The target was an HTH HARE-type domain-containing protein from Phycisphaerales, or possibly one domain of it. The site on it spanned helices, adjoining loops and short strands, and the binder was an antibody Fv. All structures and outcomes here came from prediction, and no affinity was measured.

Target sequence: MAKKRMMKKKTARSGKATMKSMSISDLQAELKVRQREVSKLQRRREKLYEQLAAVDSELASLGALSTSGSVLRRPKNEMNLVDSLAKMLSGKTMSVTEAAEQVQKEGYMTTASNFRTIVNQALIRETKVFKKVARGQYTAR

Starting Fv: VH: EVQLQESGPSLVKPSQTLSLTCSVTGVSVTDQLWNWIRKFPGNKFEYMGYIDVEGMTLYNPSLKSRISFTRDTSKNQFYLKLNSVTTEDTATYYCAIGLGDIWGAGTTVTVSS VL: DVVMTQSPVSLPVSLGDQASISCRSSQSLLLDYGDNWLHWFLQKPGQSPKLLIYKASERESGVPDRFSGSGSGTDFTFKISRVEAEDLGVYFCFQFYHNPVTFGGGTKLEIK

Structure prediction before any mutation:
């Protein structure tokens, strides 16, 4: 936040100088208070960036950052979702809820807030890879 | 051939509950993800939410306090209830499969005194 | 909510022209390995919406090959290689990656 205050100018020449005055020293003191507040917020902001960088470093050590070292917006997976689900469901049967939870427990990373829906669509649209074995229960072919 | 048909009242008074039915032929309601979507005057679409193959629902957060979906497997129907309607709920309501693979024809609902 | 921005709002063309529509999202829609959860549908006058392209580039069954989609992450393009009269209507992008699902404002394709 840019801290810019208009300096009030005292008039030397009104026959009644009844302006509510803040002296120059009063204005300077207020500016210093606000500058300290800005500095506190800047330090807090920097600490939040340091915490974010530490989390990104942990993600990198788990293989979730790009090889360029840039801040990762999306995890990098070993295989795509369909293949991850197929591997997990080989010889097993799961509901959509179970599959979405378990594939993430087994390491599939995503930022999608609709991930459960994405898994549902994979299970019902990829009919060459998945089959329904009972109401709401799916397995790999 | 899969077909979807919305039905329900064309006029609802403010503060009442809007109830709509999506009647389905050609596929079981338990085999697909089912959506309600509405289109406001001015070509603005709003997603209302879904009910999935196992009966789990997800709603648009803006509607979560007022909305519910159910389905009836024996009738092969999918339902919308929207409580406490206002004139801002005036729209054309569509049911749709999956990612919008198939949409119904839509039903226009006016909320007015 | 993810903001979906389409341009242009209106696209006048002559029959046989190429048409190109842009869609931008305020957040990435990429799941993995080119799997973008951005979709395109058409609503013709007086008709129900019809899905054309799903996951950015996949043509829905029965959709002519003159329709195509491309892009990744936040920037997506829908193209018609040769516009036909039956293509007239309003085209919408939407994303299924984040809740709530959100839609672009539409692009009206019309004859000059």
């Amino acid at each position: 936040m840019a801290k810019k205050r208009m300096m009030k100018k005292k008039t030397a020449r009104s026959g009644k100088a009844t302006m509510k005055s803040m002296s120059i020293s009063d204005l300077q003191a207020e500016l210093k208070v606000r500058q300290r507040e800005v500095s506190k917020l800047q330090r807090r902001r920097e600490k939040l960036y340091e915490q974010l960088a530490a989390v990104d470093s942990e993600l990198a050590s788990l293989g979730a950052l790009s090889t360029s070292g840039s801040v990762l917006r999306r995890p990098k997976n070993e295989m795509n979702l369909v293949d991850s689900l197929a591997k997990m469901l080989s010889g097993k049967t799961m509901s959509v809820t179970e599959a979405a939870e378990q594939v993430q427990k087994e390491g599939y990373m995503t930022t999608a807030s609709n991930f459960r829906t994405i898994v549902n669509q994979a299970l019902i649209r990829e009919t060459k890879v998945f089959k329904k074995v009972a109401r709401g229960q799916y397995t790999a072919r | 051939e899969v077909q979807l048909q919305e039905s329900g009242p064309s006029l609802v008074k403010p503060s009442q509950t809007l109830s709509l039915t999506c009647s389905v032929t050609g596929v079981s309601v338990t085999d697909q993800l089912w959506n309600w979507i509405r289109k406001f005057p001015g070509n603005k679409f709003e997603y209302m939410g879904y009910i999935d193959v196992e009966g789990m629902t997800l709603y648009n957060p803006s509607l979560k306090s007022r909305i519910s979906f159910t389905r009836d497997t024996s009738k092969n129907q999918f339902y919308l209830k929207l409580n406490s309607v206002t004139t801002e709920d005036t729209a054309t309501y569509y049911c749709a499969i999956g990612l919008g693979d198939i949409w119904g024809a839509g039903t226009t609902v006016t909320v007015s005194s | 909510d993810v903001v979906m921005t389409q341009s242009p709002v209106s696209l006048p063309v002559s029959l046989g022209d190429q048409a190109s529509i842009s869609c931008r999202s305020s957040q990435s829609l990429l799941l993995d390995y080119g799997d973008n959860w951005l979709h395109w549908f058409l609503q013709k006058p007086g008709q129900s919406p019809k899905l054309l392209i799903y996951k950015a580039s996949e043509r829905e069954s029965g959709v002519p090959d003159r329709f195509s989609g491309s892009g990744s992450g936040t920037d997506f393009t829908f193209k018609i290689s040769r516009v036909e009269a039956e293509d007239l209507g309003v085209y919408f992008c939407f994303q299924f990656y984040h809740n709530p699902v959100t839609f672009g404002g539409g692009t009206k394709l019309e004859i000059k």

Numbering runs sequentially along each chain. HC and LC mark the binder's heavy and light chains, and unprefixed residues belong to the target. Each variant was made from, and compared with, the best design so far, called the template.

The first variant combined HC Glu54Asp with LC Asp32Ser and scored far below the starting design. In CDR-H2, the shorter acid kept its salt bridge to Arg116 but lost Ser95 and Val96. In CDR-L1, serine retained a hydrogen bond to Tyr108 while giving up packing on Asn80 and Tyr108 and a bond to the Leu81 backbone. Either shortening could have been costly.

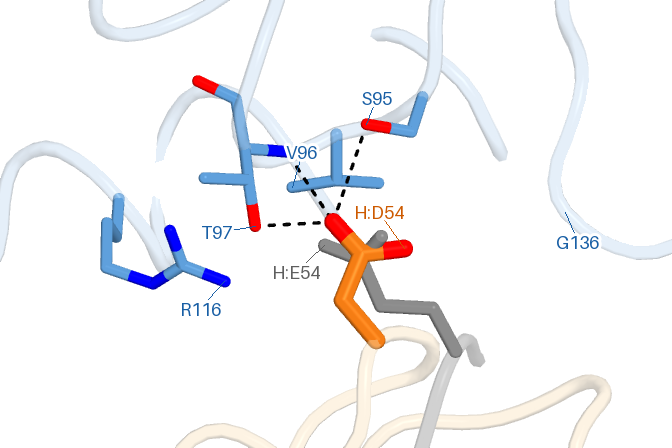
HC Glu54Asp near Ser95, Val96 and Arg116, with the old side chain gray, the new one orange and target residues blue. Dashes in these pictures mark polar contacts in a single prediction; the text goes by what most predictions agree on, which may be fewer bonds.

With HC Met56Tyr and LC Phe96Met, predicted affinity was higher. HC Tyr56 lay against Arg116 as methionine had, and an aromatic face may suit that flat, charged group better. LC Met96, in CDR-L3, kept the backbone hydrogen bond to Asn114 but no longer packed on Thr117. The contacts did not clearly explain the gain. This variant became the template.

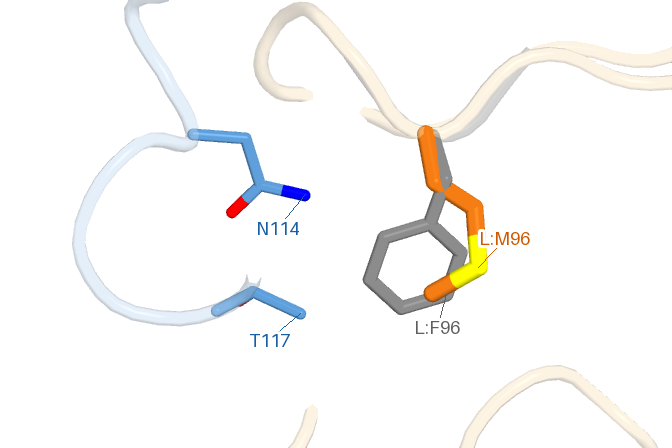
LC Phe96Met beside Asn114 and Thr117.

HC Gly98Ala with LC Tyr33Leu was much less likely to bind, by the model. The alanine, in CDR-H3, added contacts with Gln121 and Arg125. The leucine still touched Met79 and Asn80 but lost Pro75 and the hydrogen bonds to the backbone of Asn77 and Glu78. An exposed loop backbone offers polar partners that leucine's side chain cannot use, a plausible cause of the drop.

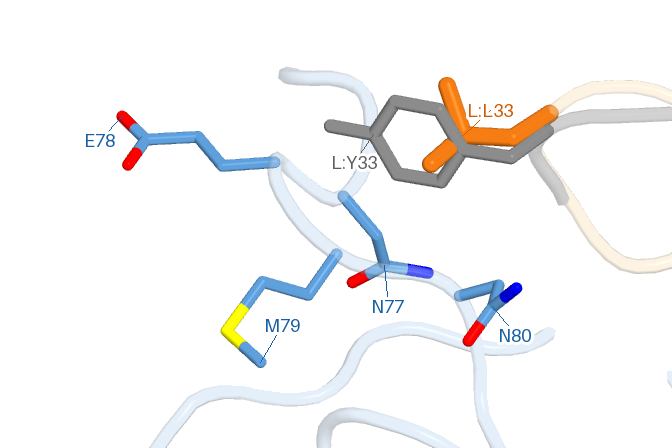
LC Tyr33Leu beside Asn77, Glu78, Met79 and Asn80.

A variant carrying HC Gln32Leu, HC Val53Gln and LC Tyr97Leu scored above the template. HC Leu32, in CDR-H1, packed against hydrophobic Ile124. Where valine had only grazed the surface, HC Gln53 hydrogen-bonded to Asn120 and Tyr138, and neighboring HC Asp52 also gained a bond to Asn120. LC Leu97 gave up Thr111 and Ile118 but preserved the backbone pairing with Ser113 and Asn114. The heavy-chain gains may have outweighed those losses, and all three mutations were carried forward.

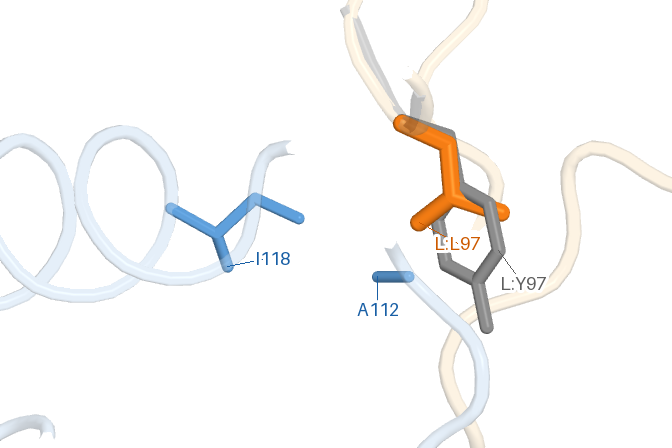
LC Tyr97Leu near Ala112 and Ile118.

HC Leu32Ile and HC Asp52Asn together lowered predicted affinity. Isoleucine still packed on Ile124, but the neutral asparagine lost both the salt bridge to Arg116 and the bond to Asn120. HC Glu54 lost its bridge to Arg116 too, so weaker charge pairing seemed the likelier cause.

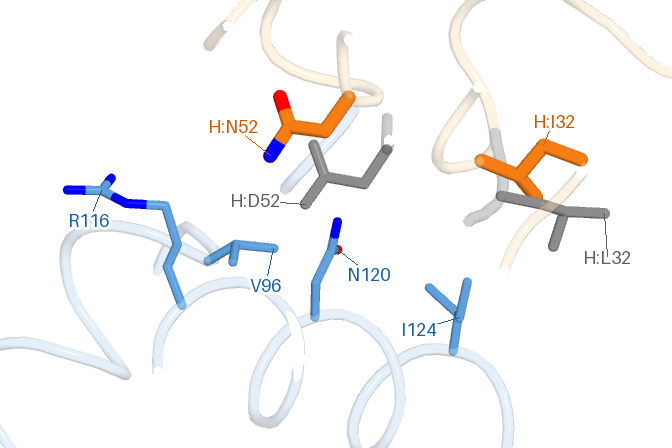
HC Asp52Asn and HC Leu32Ile with Arg116, Asn120 and Ile124.

The combination of HC Leu33Asn, HC Tyr50Asp, LC Leu30Ile and LC Tyr33Glu scored below the template. HC Asn33 traded packing on Asn120 for a hydrogen bond to Gln121, and LC Ile30 reached Arg74. However, HC Asp50 lost the tyrosine's bond to Arg116, and LC Glu33 had no lasting hold on the Asn77–Asn80 loop. Small acids apparently made poor substitutes for these rings.

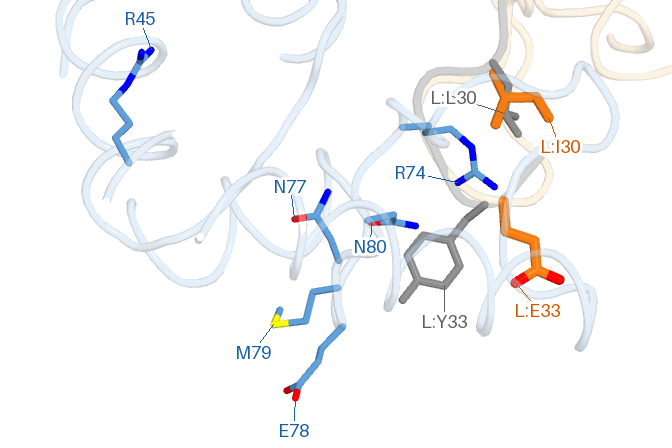
LC Tyr33Glu and LC Leu30Ile with Arg74 and the Asn77–Asn80 loop.

For HC Leu32Ile, HC Glu54Lys and LC Lys55Pro, predicted affinity was far lower. The model could not place this binder reliably, leaving no new contacts to interpret. Lysine put a positive charge where glutamate had paired with Arg116, so repulsion was plausible, although proline might also have distorted CDR-L2.

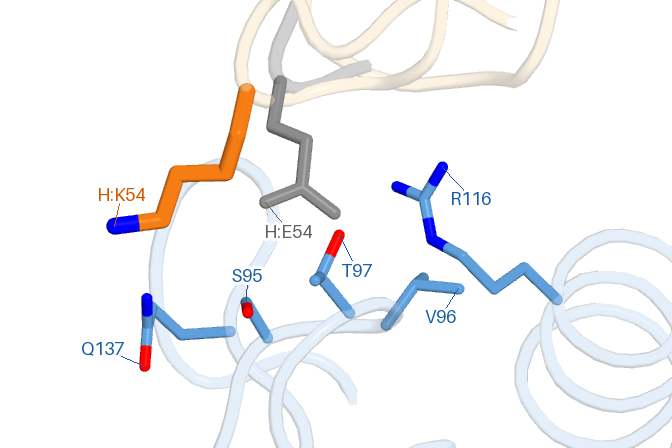
HC Glu54Lys near Thr97 and Arg116.

HC Gln53Val, HC Tyr56Met and LC Met96Phe restored three starting residues, and the variant scored far below the template. Valine could not hydrogen-bond to Asn120 or Tyr138, and HC Asp52 lost Asn120 as well. HC Met56 still packed on Arg116, while LC Phe96 regained Thr117. The lost polar network offered the clearest explanation, though no mutation was isolated.

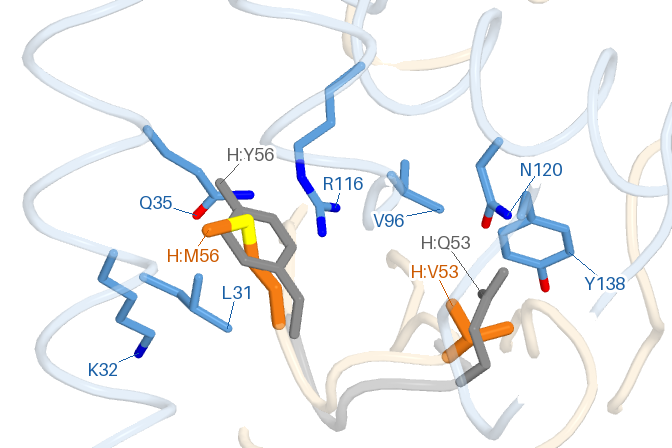
HC Gln53Val and HC Tyr56Met with Arg116, Asn120 and Tyr138.

HC Gly98Ser, HC Leu99Gln and LC Ser28Asp left predicted affinity about level. HC Ser98 only brushed the target, and HC Gln99 kept Arg125 but lost Gln121. LC Asp28 formed a salt bridge with Arg73, while LC Asp32 let go of Asn80 and Leu81. Gains and losses may have cancelled, and the template was retained.

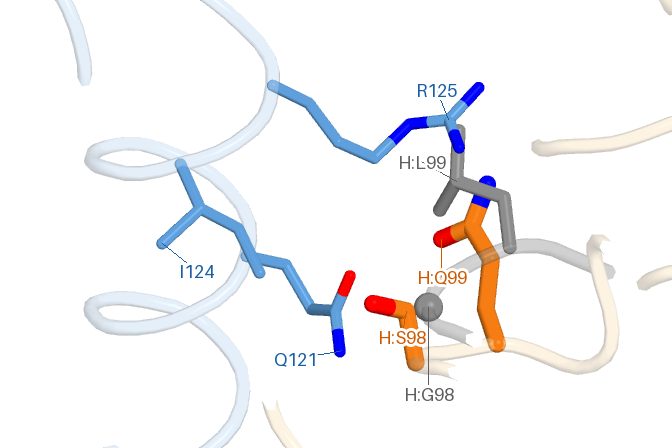
HC Leu99Gln and HC Gly98Ser facing Gln121, Ile124 and Arg125.

By the model, the variant with HC Gly98Ala, HC Leu99Phe, LC Ser28Arg and LC Leu31Ser was far less likely to bind. HC Phe99 preserved packing on Gln121 and Arg125, while HC Ala98 and LC Arg28 contributed little contact. LC Ser31 lost the leucine's packing on Leu81 and Ile118, and the binder shifted. A small polar residue probably covered this hydrophobic patch poorly.

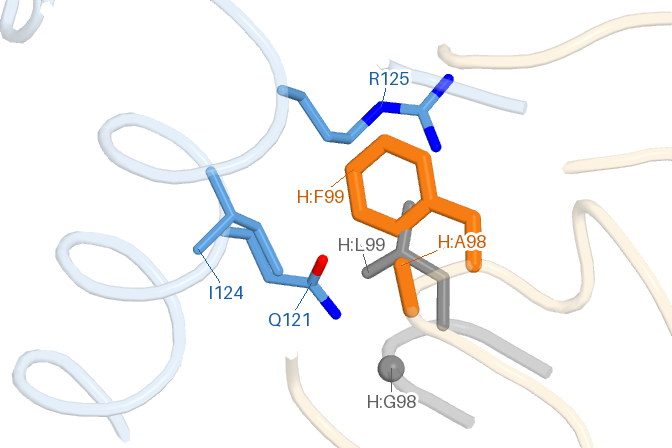
HC Leu99Phe and HC Gly98Ala facing Gln121, Ile124 and Arg125.

Pairing HC Leu33His with LC Met96Phe gave a lower predicted affinity. Histidine packed on Thr117 instead of Asn120, phenylalanine also met Thr117, and LC Leu31 lost Ile118. Two rings might have crowded that spot, but the contacts did not settle the cause.

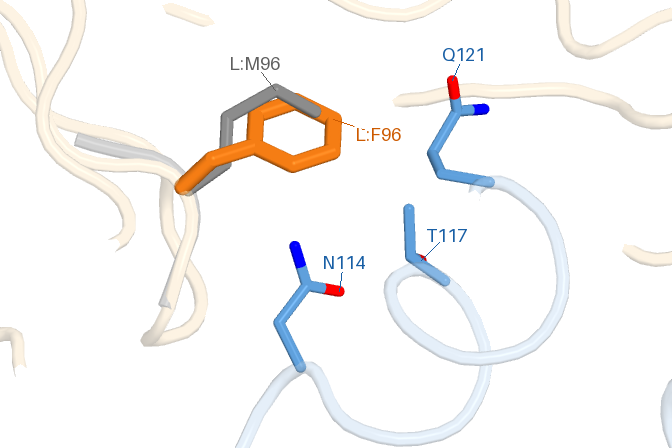
LC Met96Phe near Asn114, Thr117 and Gln121.

HC Thr30Gln, LC Leu31Met and LC Tyr33Leu together scored below the template. HC Gln30 kept the threonine's contacts with Arg135. In a shifted pose, LC Met31 kept Ile118 and exchanged Leu81 for Tyr108 and Phe115, whereas LC Leu33 made no persistent contact. Losing the tyrosine's grip on the loop was again a likely cost.

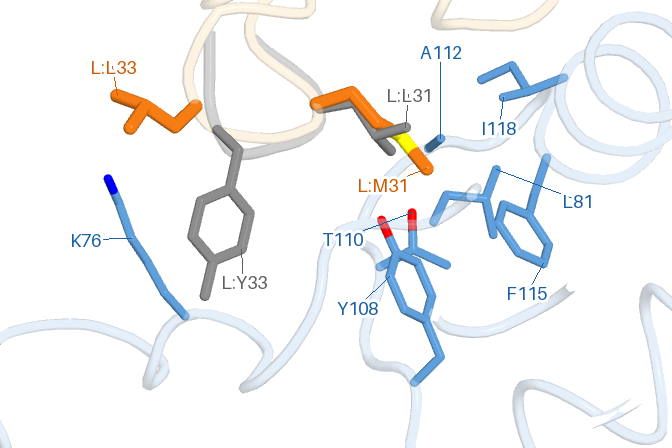
LC Leu31Met and LC Tyr33Leu with Leu81, Tyr108, Phe115 and Ile118.

With HC Asp31Tyr, HC Glu54Asp, HC Asp101Glu and LC Asn99Ser, the variant was more likely to bind, by the model. HC Tyr31 surrendered the salt bridge to Lys132, and HC Asp54 took it over, leaving Thr97 and Arg116 to hydrogen-bond with Arg135, Gly136 and Tyr138. HC Glu101 kept the bridge to Arg125, and LC Ser99 added packing on Asn114. HC Glu54Asp had also appeared in the low-scoring first variant, so its value may have depended on its neighbors, perhaps on Lys132 being freed. All four mutations entered the template.

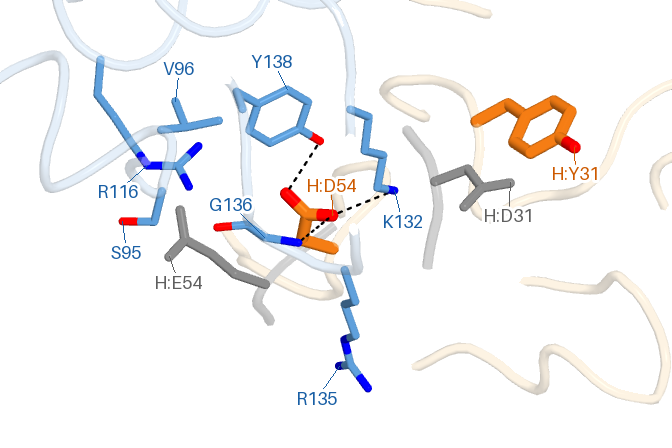
HC Glu54Asp and HC Asp31Tyr with Arg116, Lys132, Arg135, Gly136 and Tyr138.

Predicted affinity fell sharply with HC Leu32Met, HC Tyr50Arg, HC Asp54Ser and LC Leu30Pro. The binder docked differently, with HC Met32 on Leu72, HC Arg50 paired with Asp83 and HC Ser54 bonded to Lys87, while LC Pro30 stayed out of contact. Removing an acid and adding a base probably suited the original, positively charged site poorly.

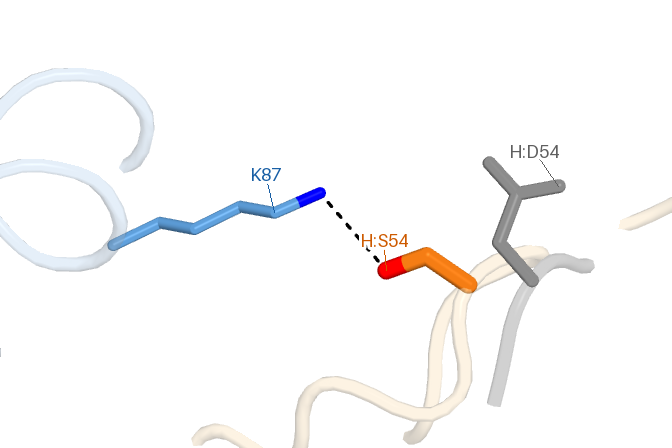
HC Asp54Ser with Lys87.

HC Asp52Gln, HC Asp54Trp and LC Trp37Val scored far below the template. No dependable pose emerged. The mutations removed the acids paired with Arg116 and Lys132 and the framework ring that had covered Ile118 and Gln121, and any of these losses could have mattered.

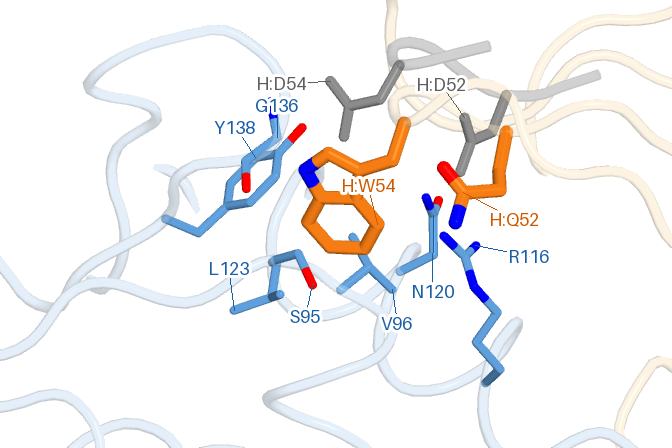
HC Asp54Trp and HC Asp52Gln with Arg116, Asn120, Gly136 and Tyr138.

The best design overall was therefore the template established by the variant containing HC Asp31Tyr. It scored far above the start, with a confidently predicted interface.

Final Fv: VH: EVQLQESGPSLVKPSQTLSLTCSVTGVSVTYLLWNWIRKFPGNKFEYMGYIDQDGYTLYNPSLKSRISFTRDTSKNQFYLKLNSVTTEDTATYYCAIGLGEIWGAGTTVTVSS VL: DVVMTQSPVSLPVSLGDQASISCRSSQSLLLDYGDNWLHWFLQKPGQSPKLLIYKASERESGVPDRFSGSGSGTDFTFKISRVEAEDLGVYFCFQMLHSPVTFGGGTKLEIK

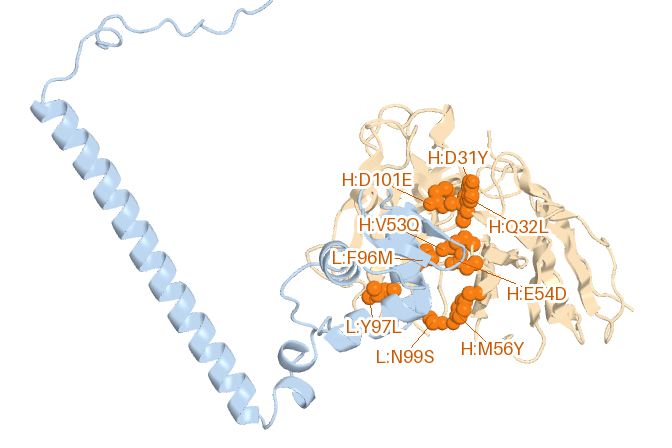
The final complex, with the target pale blue, the binder pale orange and side chains differing from the start as orange spheres.

Although mutations were always tested in groups, the predictions favored a consistent pattern. Arg116, Lys132 and Arg125 were met by acids at HC 52, 54 and 101, respectively. Asn120 and Tyr138 suited a long polar side chain, HC Gln53, while HC Tyr50 and HC Tyr56 covered Thr117 and Arg116. Leu81 and Ile118 favored hydrophobic cover from LC Leu31, LC Trp37 and LC Leu97. LC Asp32 and LC Tyr33 held the stretch from Asn77 to Leu81, and CDR-L3 bonded to Ser113 and Asn114 largely through its backbone. The changes to avoid, by these predictions, were neutralizing or reversing the CDR-H2 acids, replacing LC Tyr33, restoring LC Phe96, and shrinking the side chains over the hydrophobic patch at LC 31 and 37.